# Mutating a minibinder against the anthranilate 1,2-dioxygenase small subunit

The starting design was a 77-residue minibinder modelled against a helix and the neighbouring strand and loops of the anthranilate 1,2-dioxygenase small subunit from Pseudomonadota.

Target: MKENVTRVYRGRQSESRELRDLRRDLRDFYEEYTLAIDENELETWLEFFTDDAVYKAISRENWDLSLPLATMYCDGMAMLKDRVQAIRETAVFEPRSQRHFVSGVRLRGTEADGTILVQANYLVTEALSNRDPVVFSVGRYIDRVVRDDSGFRFREHCAVYDNYRVINTLVWPL

Starting binder: MSEVITLIIDQYFRIVERLPGGKVRVYSNAFNVREEIDDLDELRARIEKYERVMKKFESKRSREAARIFIEILRRFL

A model of the two together, with the target as the first chain:
């Protein structure tokens, strides 16, 4: 019999099969999401969002203080499409490879309409040509995820980055 | 003489700074750009490019943010 200690891990051993399956399915969703970005499939990246989705890349400080300024901000599919257009047409950057790693996908609750509140850790590495990989960004996803007939989509995707310095070049989404 | 314009409106920031040697430093989420532009000929070329891309934007908020950024850049010509 498990004892009630201050650690929170014990809750997973009492989870229903449905919750375990949901968490696994969400991990798969995050893996596909990050793969689309890493493979430069930004048109596919748009499909991970609802038509009314909000996407943000925001500093931990601004998030914690509820300040509105984000490094990247999109409200609705039209703005998301405009971000992809800008990346394709105007970004000037040295060639590089990025890799997203996601871990600790955690269900934080559900809203009355079935929207799933999800938090996860992320790490993005970046390698410029002929250079070793470095950590580009590390932080949290704080998300609202919906499920429909075709799978999961973000209604809100907030990448809250722990970098205290302004990210030099944020070209691709987090 | 150093000139800096910083403008934050409606979730968008634009920071444009004249540097020594005729260079212009730009940082804005209107086009996801952070770069140094080496001279005025290059700045003109960038402005023309940003104008063409802005015309393709679907969102009024994106277009207005881009328009303001371009207006600031033109002041550095």
């Amino acid at each position: 019999m498990k004892e009630n200690v201050t650690r929170v891990y014990r809750g997973r051993q009492s989870e229903s099969r449905e919750l375990r399956d949901l968490r696994r399915d969400l991990r798969d969703f995050y893996e596909e999401y990050t793969l689309a970005i890493d493979e430069n499939e930004l048109e596919t990246w748009l499909e991970f969002f609802t038509d009314d989705a909000v996407y943000k890349a925001i500093s931990r400080e601004n998030w914690d203080l509820s300040l509105p300024l984000a490094t990247m901000y999109c409200d609705g599919m039209a703005m998301l499409k405009d971000r992809v257009q800008a990346i394709r047409e105007t970004a000037v950057f040295e060639p590089r490879s990025q890799r997203h790693f996601v871990s600790g996908v955690r269900l934080r609750g559900t809203e009355a309409d079935g929207t799933i509140l999800v938090q996860a850790n992320y790490l993005v590495t970046e390698a410029l040509s002929n250079r070793d990989p470095v950590v580009f960004s590390v932080g949290r996803y704080i998300d609202r995820v919906v499920r429909d007939d075709s799978g999961f989509r973000f209604r809100e995707h907030c990448a809250v980055y722990d970098n205290y310095r302004v990210i030099n070049t944020l070209v691709w989404p987090l | 003489m150093s000139e800096v314009i910083t403008l934050i409106i409606d979730q968008y920031f634009r920071i444009v700074e004249r540097l020594p040697g005729g260079k212009v430093r730009v940082y804005s989420n209107a086009f996801n750009v952070r770069e140094e532009i080496d001279d005025l000929d290059e700045l003109r070329a960038r402005i023309e490019k940003y104008e063409r891309v802005m015309k393709k934007f679907e969102s009024k908020r994106s277009r207005e943010a881009a328009r303001i950024f371009i207006e600031i850049l033109r002041r550095f010509l």

The binder's first helix, the following loop and the start of its second helix lay along target residues A78 to T90. Its sheet and connecting loops met the target around P68 to Y73 and V166 to I167. All structures and binding outcomes here were computed, not measured.

## Trial 1: R34Q+S59K

R34Q+S59K was predicted to strongly disfavor complex formation. Binder position 34 moved its hydrogen bond from the target's I167 backbone to T169. K59 reached the backbone of target D75, while binder R61 lost its salt bridge to that aspartate. The lysine may have displaced the arginine, but neither mutation was tested alone.

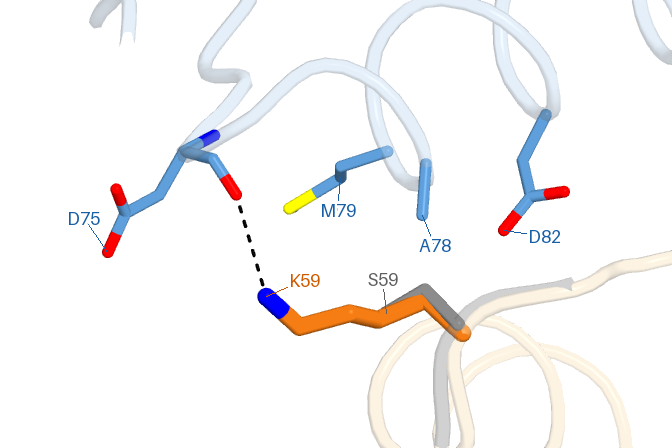
S59K beside target D75, A78, M79 and D82, with the old side chain gray, the new one orange and target residues blue. The close-ups each come from a single predicted structure, whose polar contacts are dashed; the text counts only contacts that most of the models share.

## Trial 2: K49E+K56E

The K49E+K56E variant was one to drop, with weaker predicted binding. Both lysines had held target E89, K49 through a hydrogen bond to its backbone and K56 through a salt bridge. The glutamates instead contacted target T90 and Q85, plausibly because E89 repelled them.

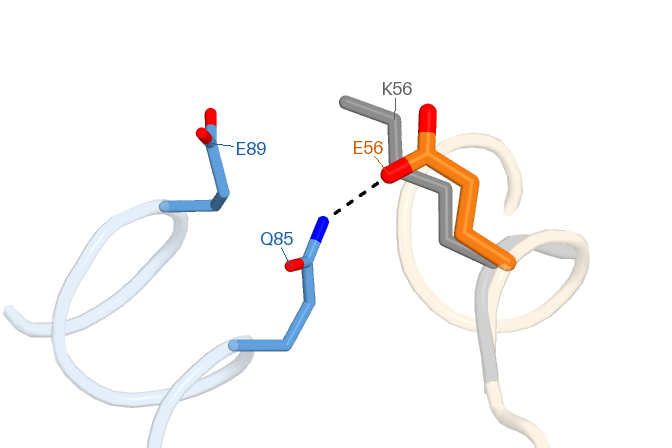
K56E beside target Q85 and E89.

## Trial 3: Q11F+Y27L

Q11F+Y27L weakened modelled binding. F11 still lay against target P68 and Y73, but its ring could not replace glutamine's hydrogen bond to the P68 backbone. Binder position 27 shifted from target V166 to N168. New hydrogen bonds nearby apparently did not compensate.

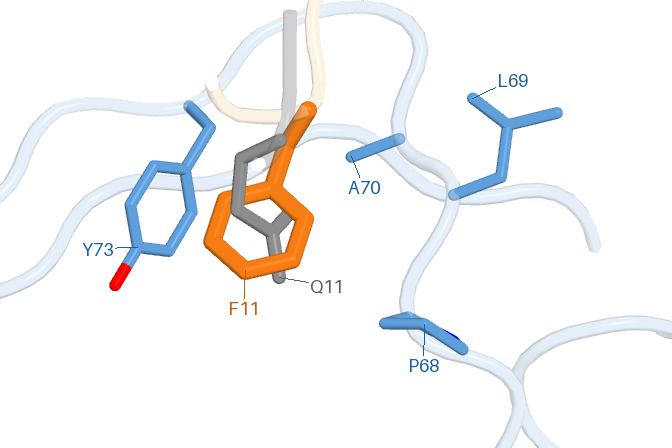
Q11F with target P68, L69, A70 and Y73.

## Trial 4: F57I

Predicted affinity with F57I fell far below the incumbent's. F57 had rested across D82, Q85 and A86 of the target helix, a span that a shorter, branched isoleucine may cover poorly. The variant could not be placed reliably, so its contacts are unknown.

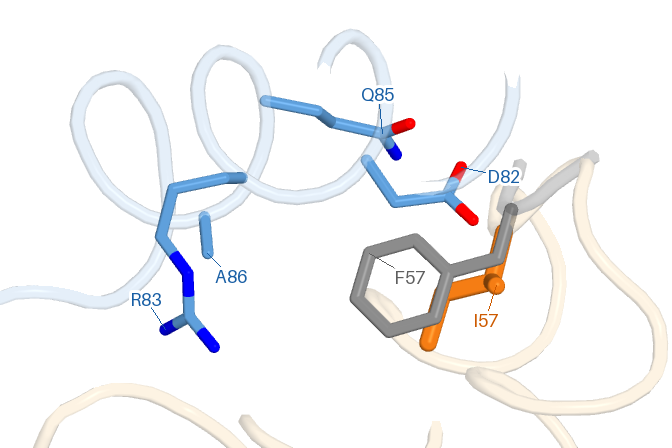
F57I with target D82, R83, Q85 and A86.

## Trial 5: Y12G

The computed verdict on Y12G was detrimental. Tyrosine had packed against target M79, whereas glycine only grazed target A70 and T71. Binder Q11 also lost its packing against target P68 and Y73, suggesting that glycine loosened this end of the strand.

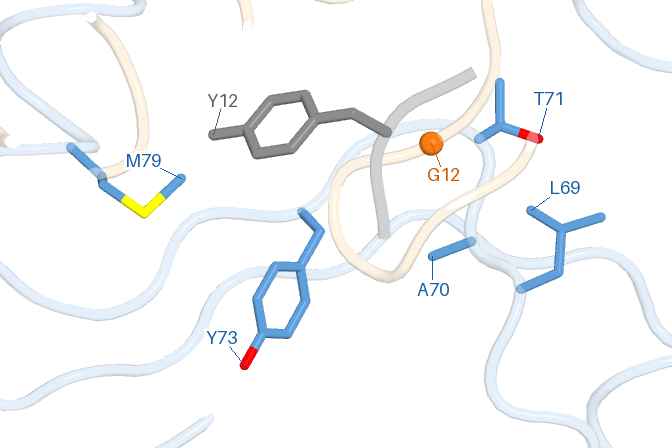
Y12G near target A70, T71, Y73 and M79.

## Trial 6: R61M

For this binder, R61M was predicted to hinder binding. Methionine kept the contact with target M79 but gave up the salt bridge to target D75, and binder N29 lost its bond to target A70. The arginine's charge probably contributed something that packing could not replace.

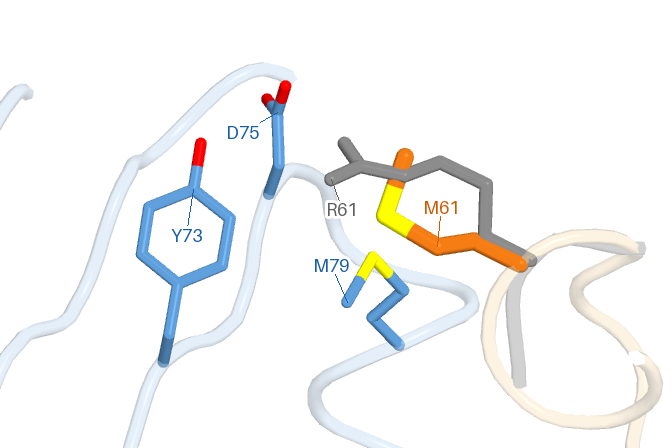
R61M with target Y73, D75 and M79.

## Trial 7: Y12V+R61F

Y12V+R61F likely disfavored complex formation, according to the model. F61, like methionine before it, touched target M79 but could not pair with target D75. V12 made no consistent contact, so either mutation could have contributed.

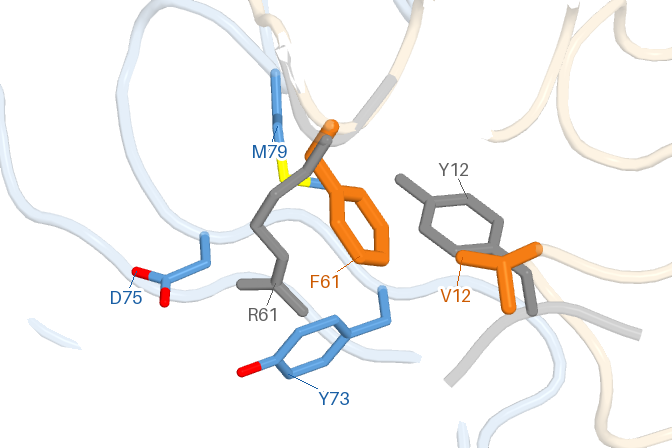
Y12V+R61F near target Y73, D75 and M79.

## Trial 8: N32K+S62L

The N32K+S62L variant was a discard, expected to bind far worse. N32 had brushed target M72, R83, L170 and V171, and S62 had hydrogen-bonded to target D82. Lysine may suit a greasy patch beside an arginine poorly, and leucine cannot replace a hydroxyl, but no dependable complex emerged to check either idea.

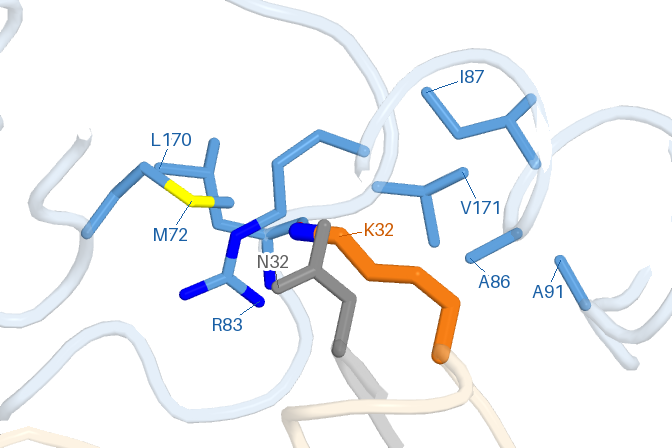
N32K near target M72, R83, I87, L170 and V171.

## Trial 9: V53F

V53F greatly weakened predicted binding. The ring touched target E89 and T90, as valine had, but binder K56 and F57 both came off target Q85. The extra bulk may have wedged the two helices apart.

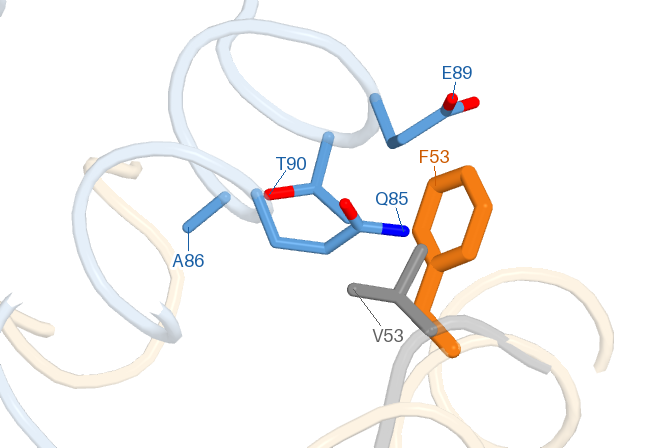
V53F facing target Q85, A86, E89 and T90.

## Trial 10: Y27L+V53N

Expected affinity with Y27L+V53N declined from the incumbent's. L27 left target V166 and only skimmed N168. N53 kept target E89 but lost T90, and binder K49 lost its bond to the E89 backbone. Together with V53F, this suggested that position 53 prefers a small nonpolar residue, although Y27L confounded the comparison.

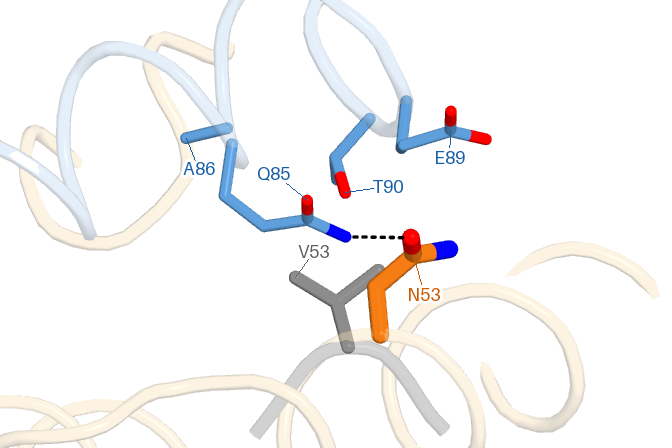
V53N facing target Q85, A86, E89 and T90.

## Trial 11: N29L

N29L came out as detrimental in the predictions. Leucine kept the main-chain hydrogen bond to target R83 but traded the bond to target A70's backbone for packing against T71. Exposed target backbone probably suits a polar partner better.

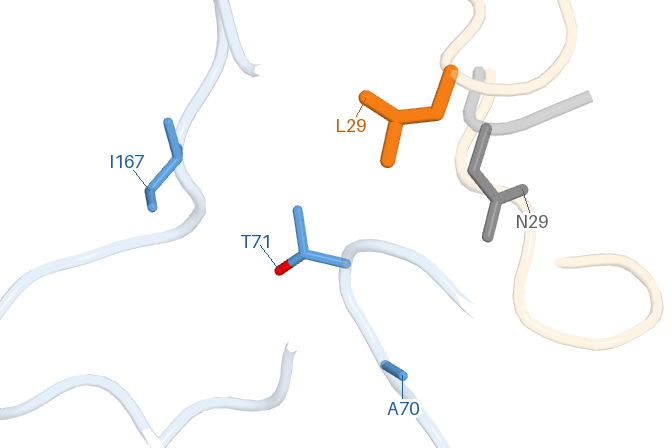
N29L with target A70, T71 and I167.

## Trial 12: S59G

In this binder, S59G hindered modelled binding, leaving the starting design as the incumbent. The main-chain hydrogen bond to target D82 survived, but packing against target A78 and M79 disappeared. Glycine may also have made the loop too flexible.

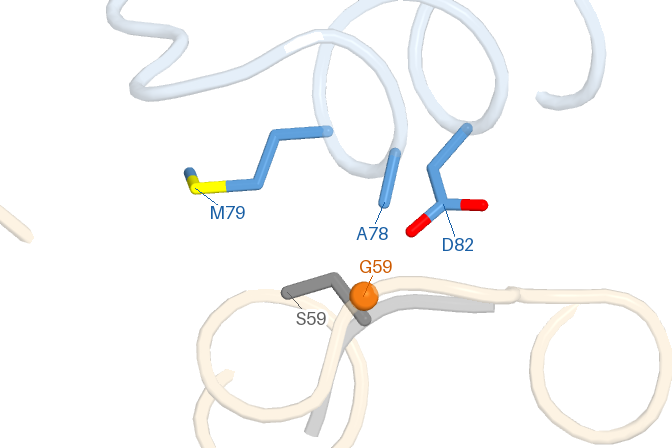
S59G beside target A78, M79 and D82.

## Trial 13: S62D

S62D was predicted to favor complex formation, and the variant became the incumbent. Serine's hydrogen bond to target D82 gave way to packing against target M79 and D82 and a salt bridge with target R83. Binder E58 gained contact with target A78, while binder Y12 left M79. The gains apparently outweighed having two aspartates close together.

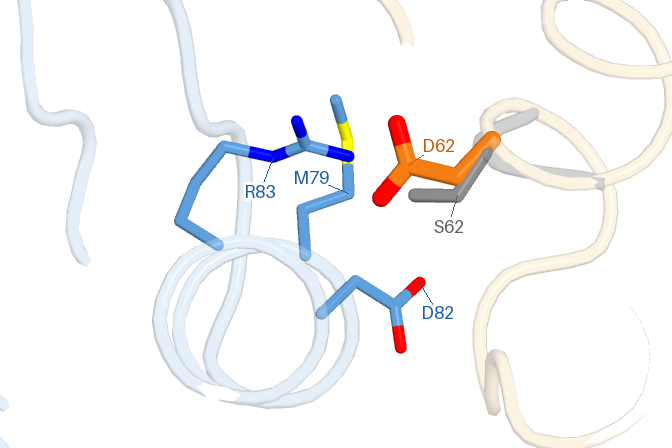
S62D with target M79, D82 and R83.

## Trial 14: E58W

The E58W variant, built on S62D, was one to drop, with much poorer predicted binding. E58 had touched target A78 and bonded through its main chain to target D82. Tryptophan may have been too bulky or too nonpolar here, but the variant's placement was too uncertain to tell.

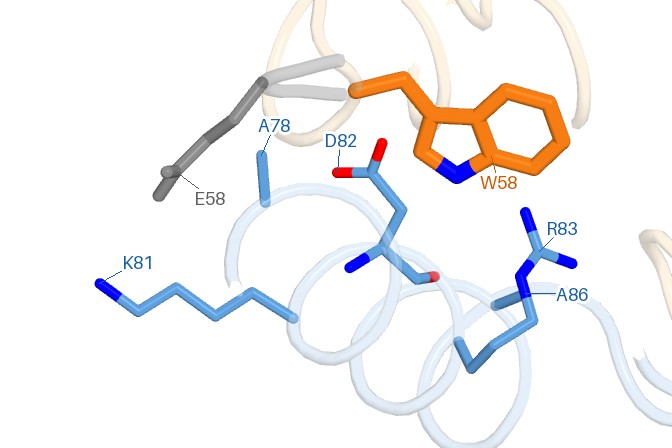
E58W, laid onto the earlier design's pose, near target A78, K81 and D82.

## Trial 15: E58L+D62L

E58L+D62L sharply weakened computed binding. L58 packed against target A78 and K81, and L62 against target M79 and D82, but the salt bridge to target R83 was gone. Removing two acids near the target's K81 and R83 probably cost more than relieving the repulsion from D82 returned.

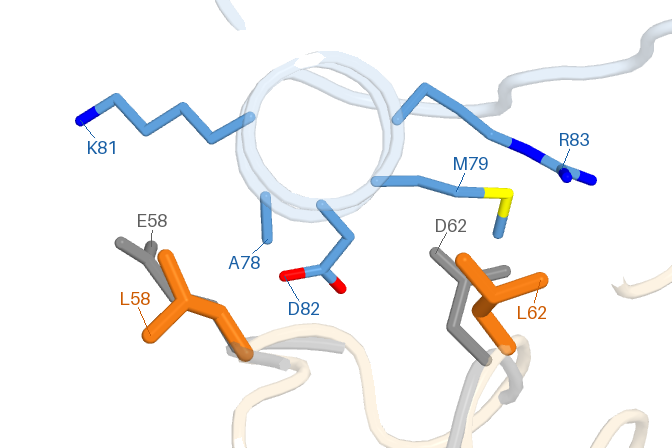
E58L+D62L with target A78, M79, K81, D82 and R83.

## Trial 16: F31M+N32V

Predicted affinity with F31M+N32V improved on the incumbent's, and both mutations were kept. M31 retained a main-chain hydrogen bond to target T90 but lost the ring's packing there. V32 gave up asparagine's hydrogen bond to target R83 and extended its packing from target A86 to I87 and V171. Filling that hydrophobic patch is a plausible explanation, though neither mutation was isolated.

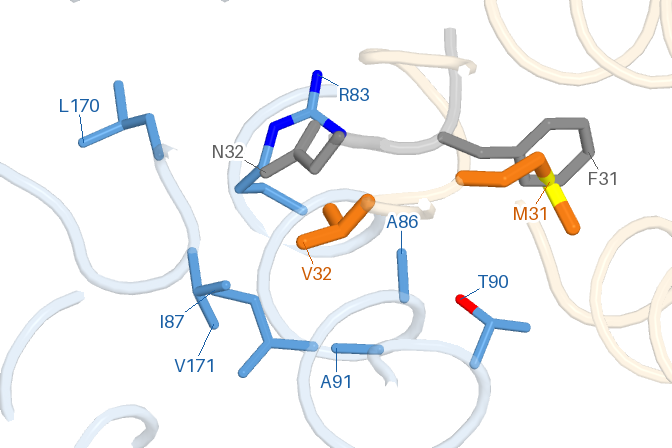
F31M+N32V with target R83, A86, I87, T90 and V171.

## The final design and what the target wants

The best design carried F31M+N32V+S62D and was predicted to bind better than the start.

Final binder: MSEVITLIIDQYFRIVERLPGGKVRVYSNAMVVREEIDDLDELRARIEKYERVMKKFESKRDREAARIFIEILRRFL

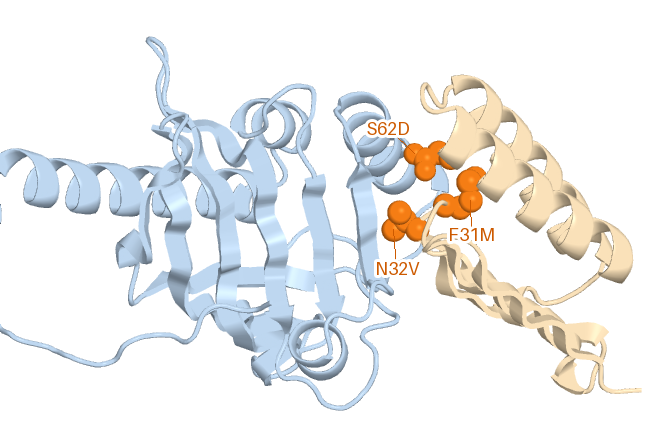
The final complex, with the target pale blue, the binder pale orange and the F31M+N32V+S62D side chains as orange spheres.

Along the target helix, the predictions favored a compact nonpolar residue at binder position 53, an aromatic ring at 57, serine at 59 and lysines at 49 and 56 facing target E89. They also favored acids at binder positions 58 and 62. In the final model, E58 paired with target K81, but D62 no longer bridged to target R83, so that bridge may not fully explain its benefit.

Elsewhere, they favored arginine at binder position 61, tyrosine at 12 and amides at 11 and 29 to bond with the target backbone. Valine at 32, introduced with methionine at 31, suited the target's A86, I87 and V171 patch. The binder changes to avoid, on these predictions, were large rings at 53 or 58, glycine at 12 or 59, reversing the lysine pair's charge, and swapping charged contacts for purely greasy ones.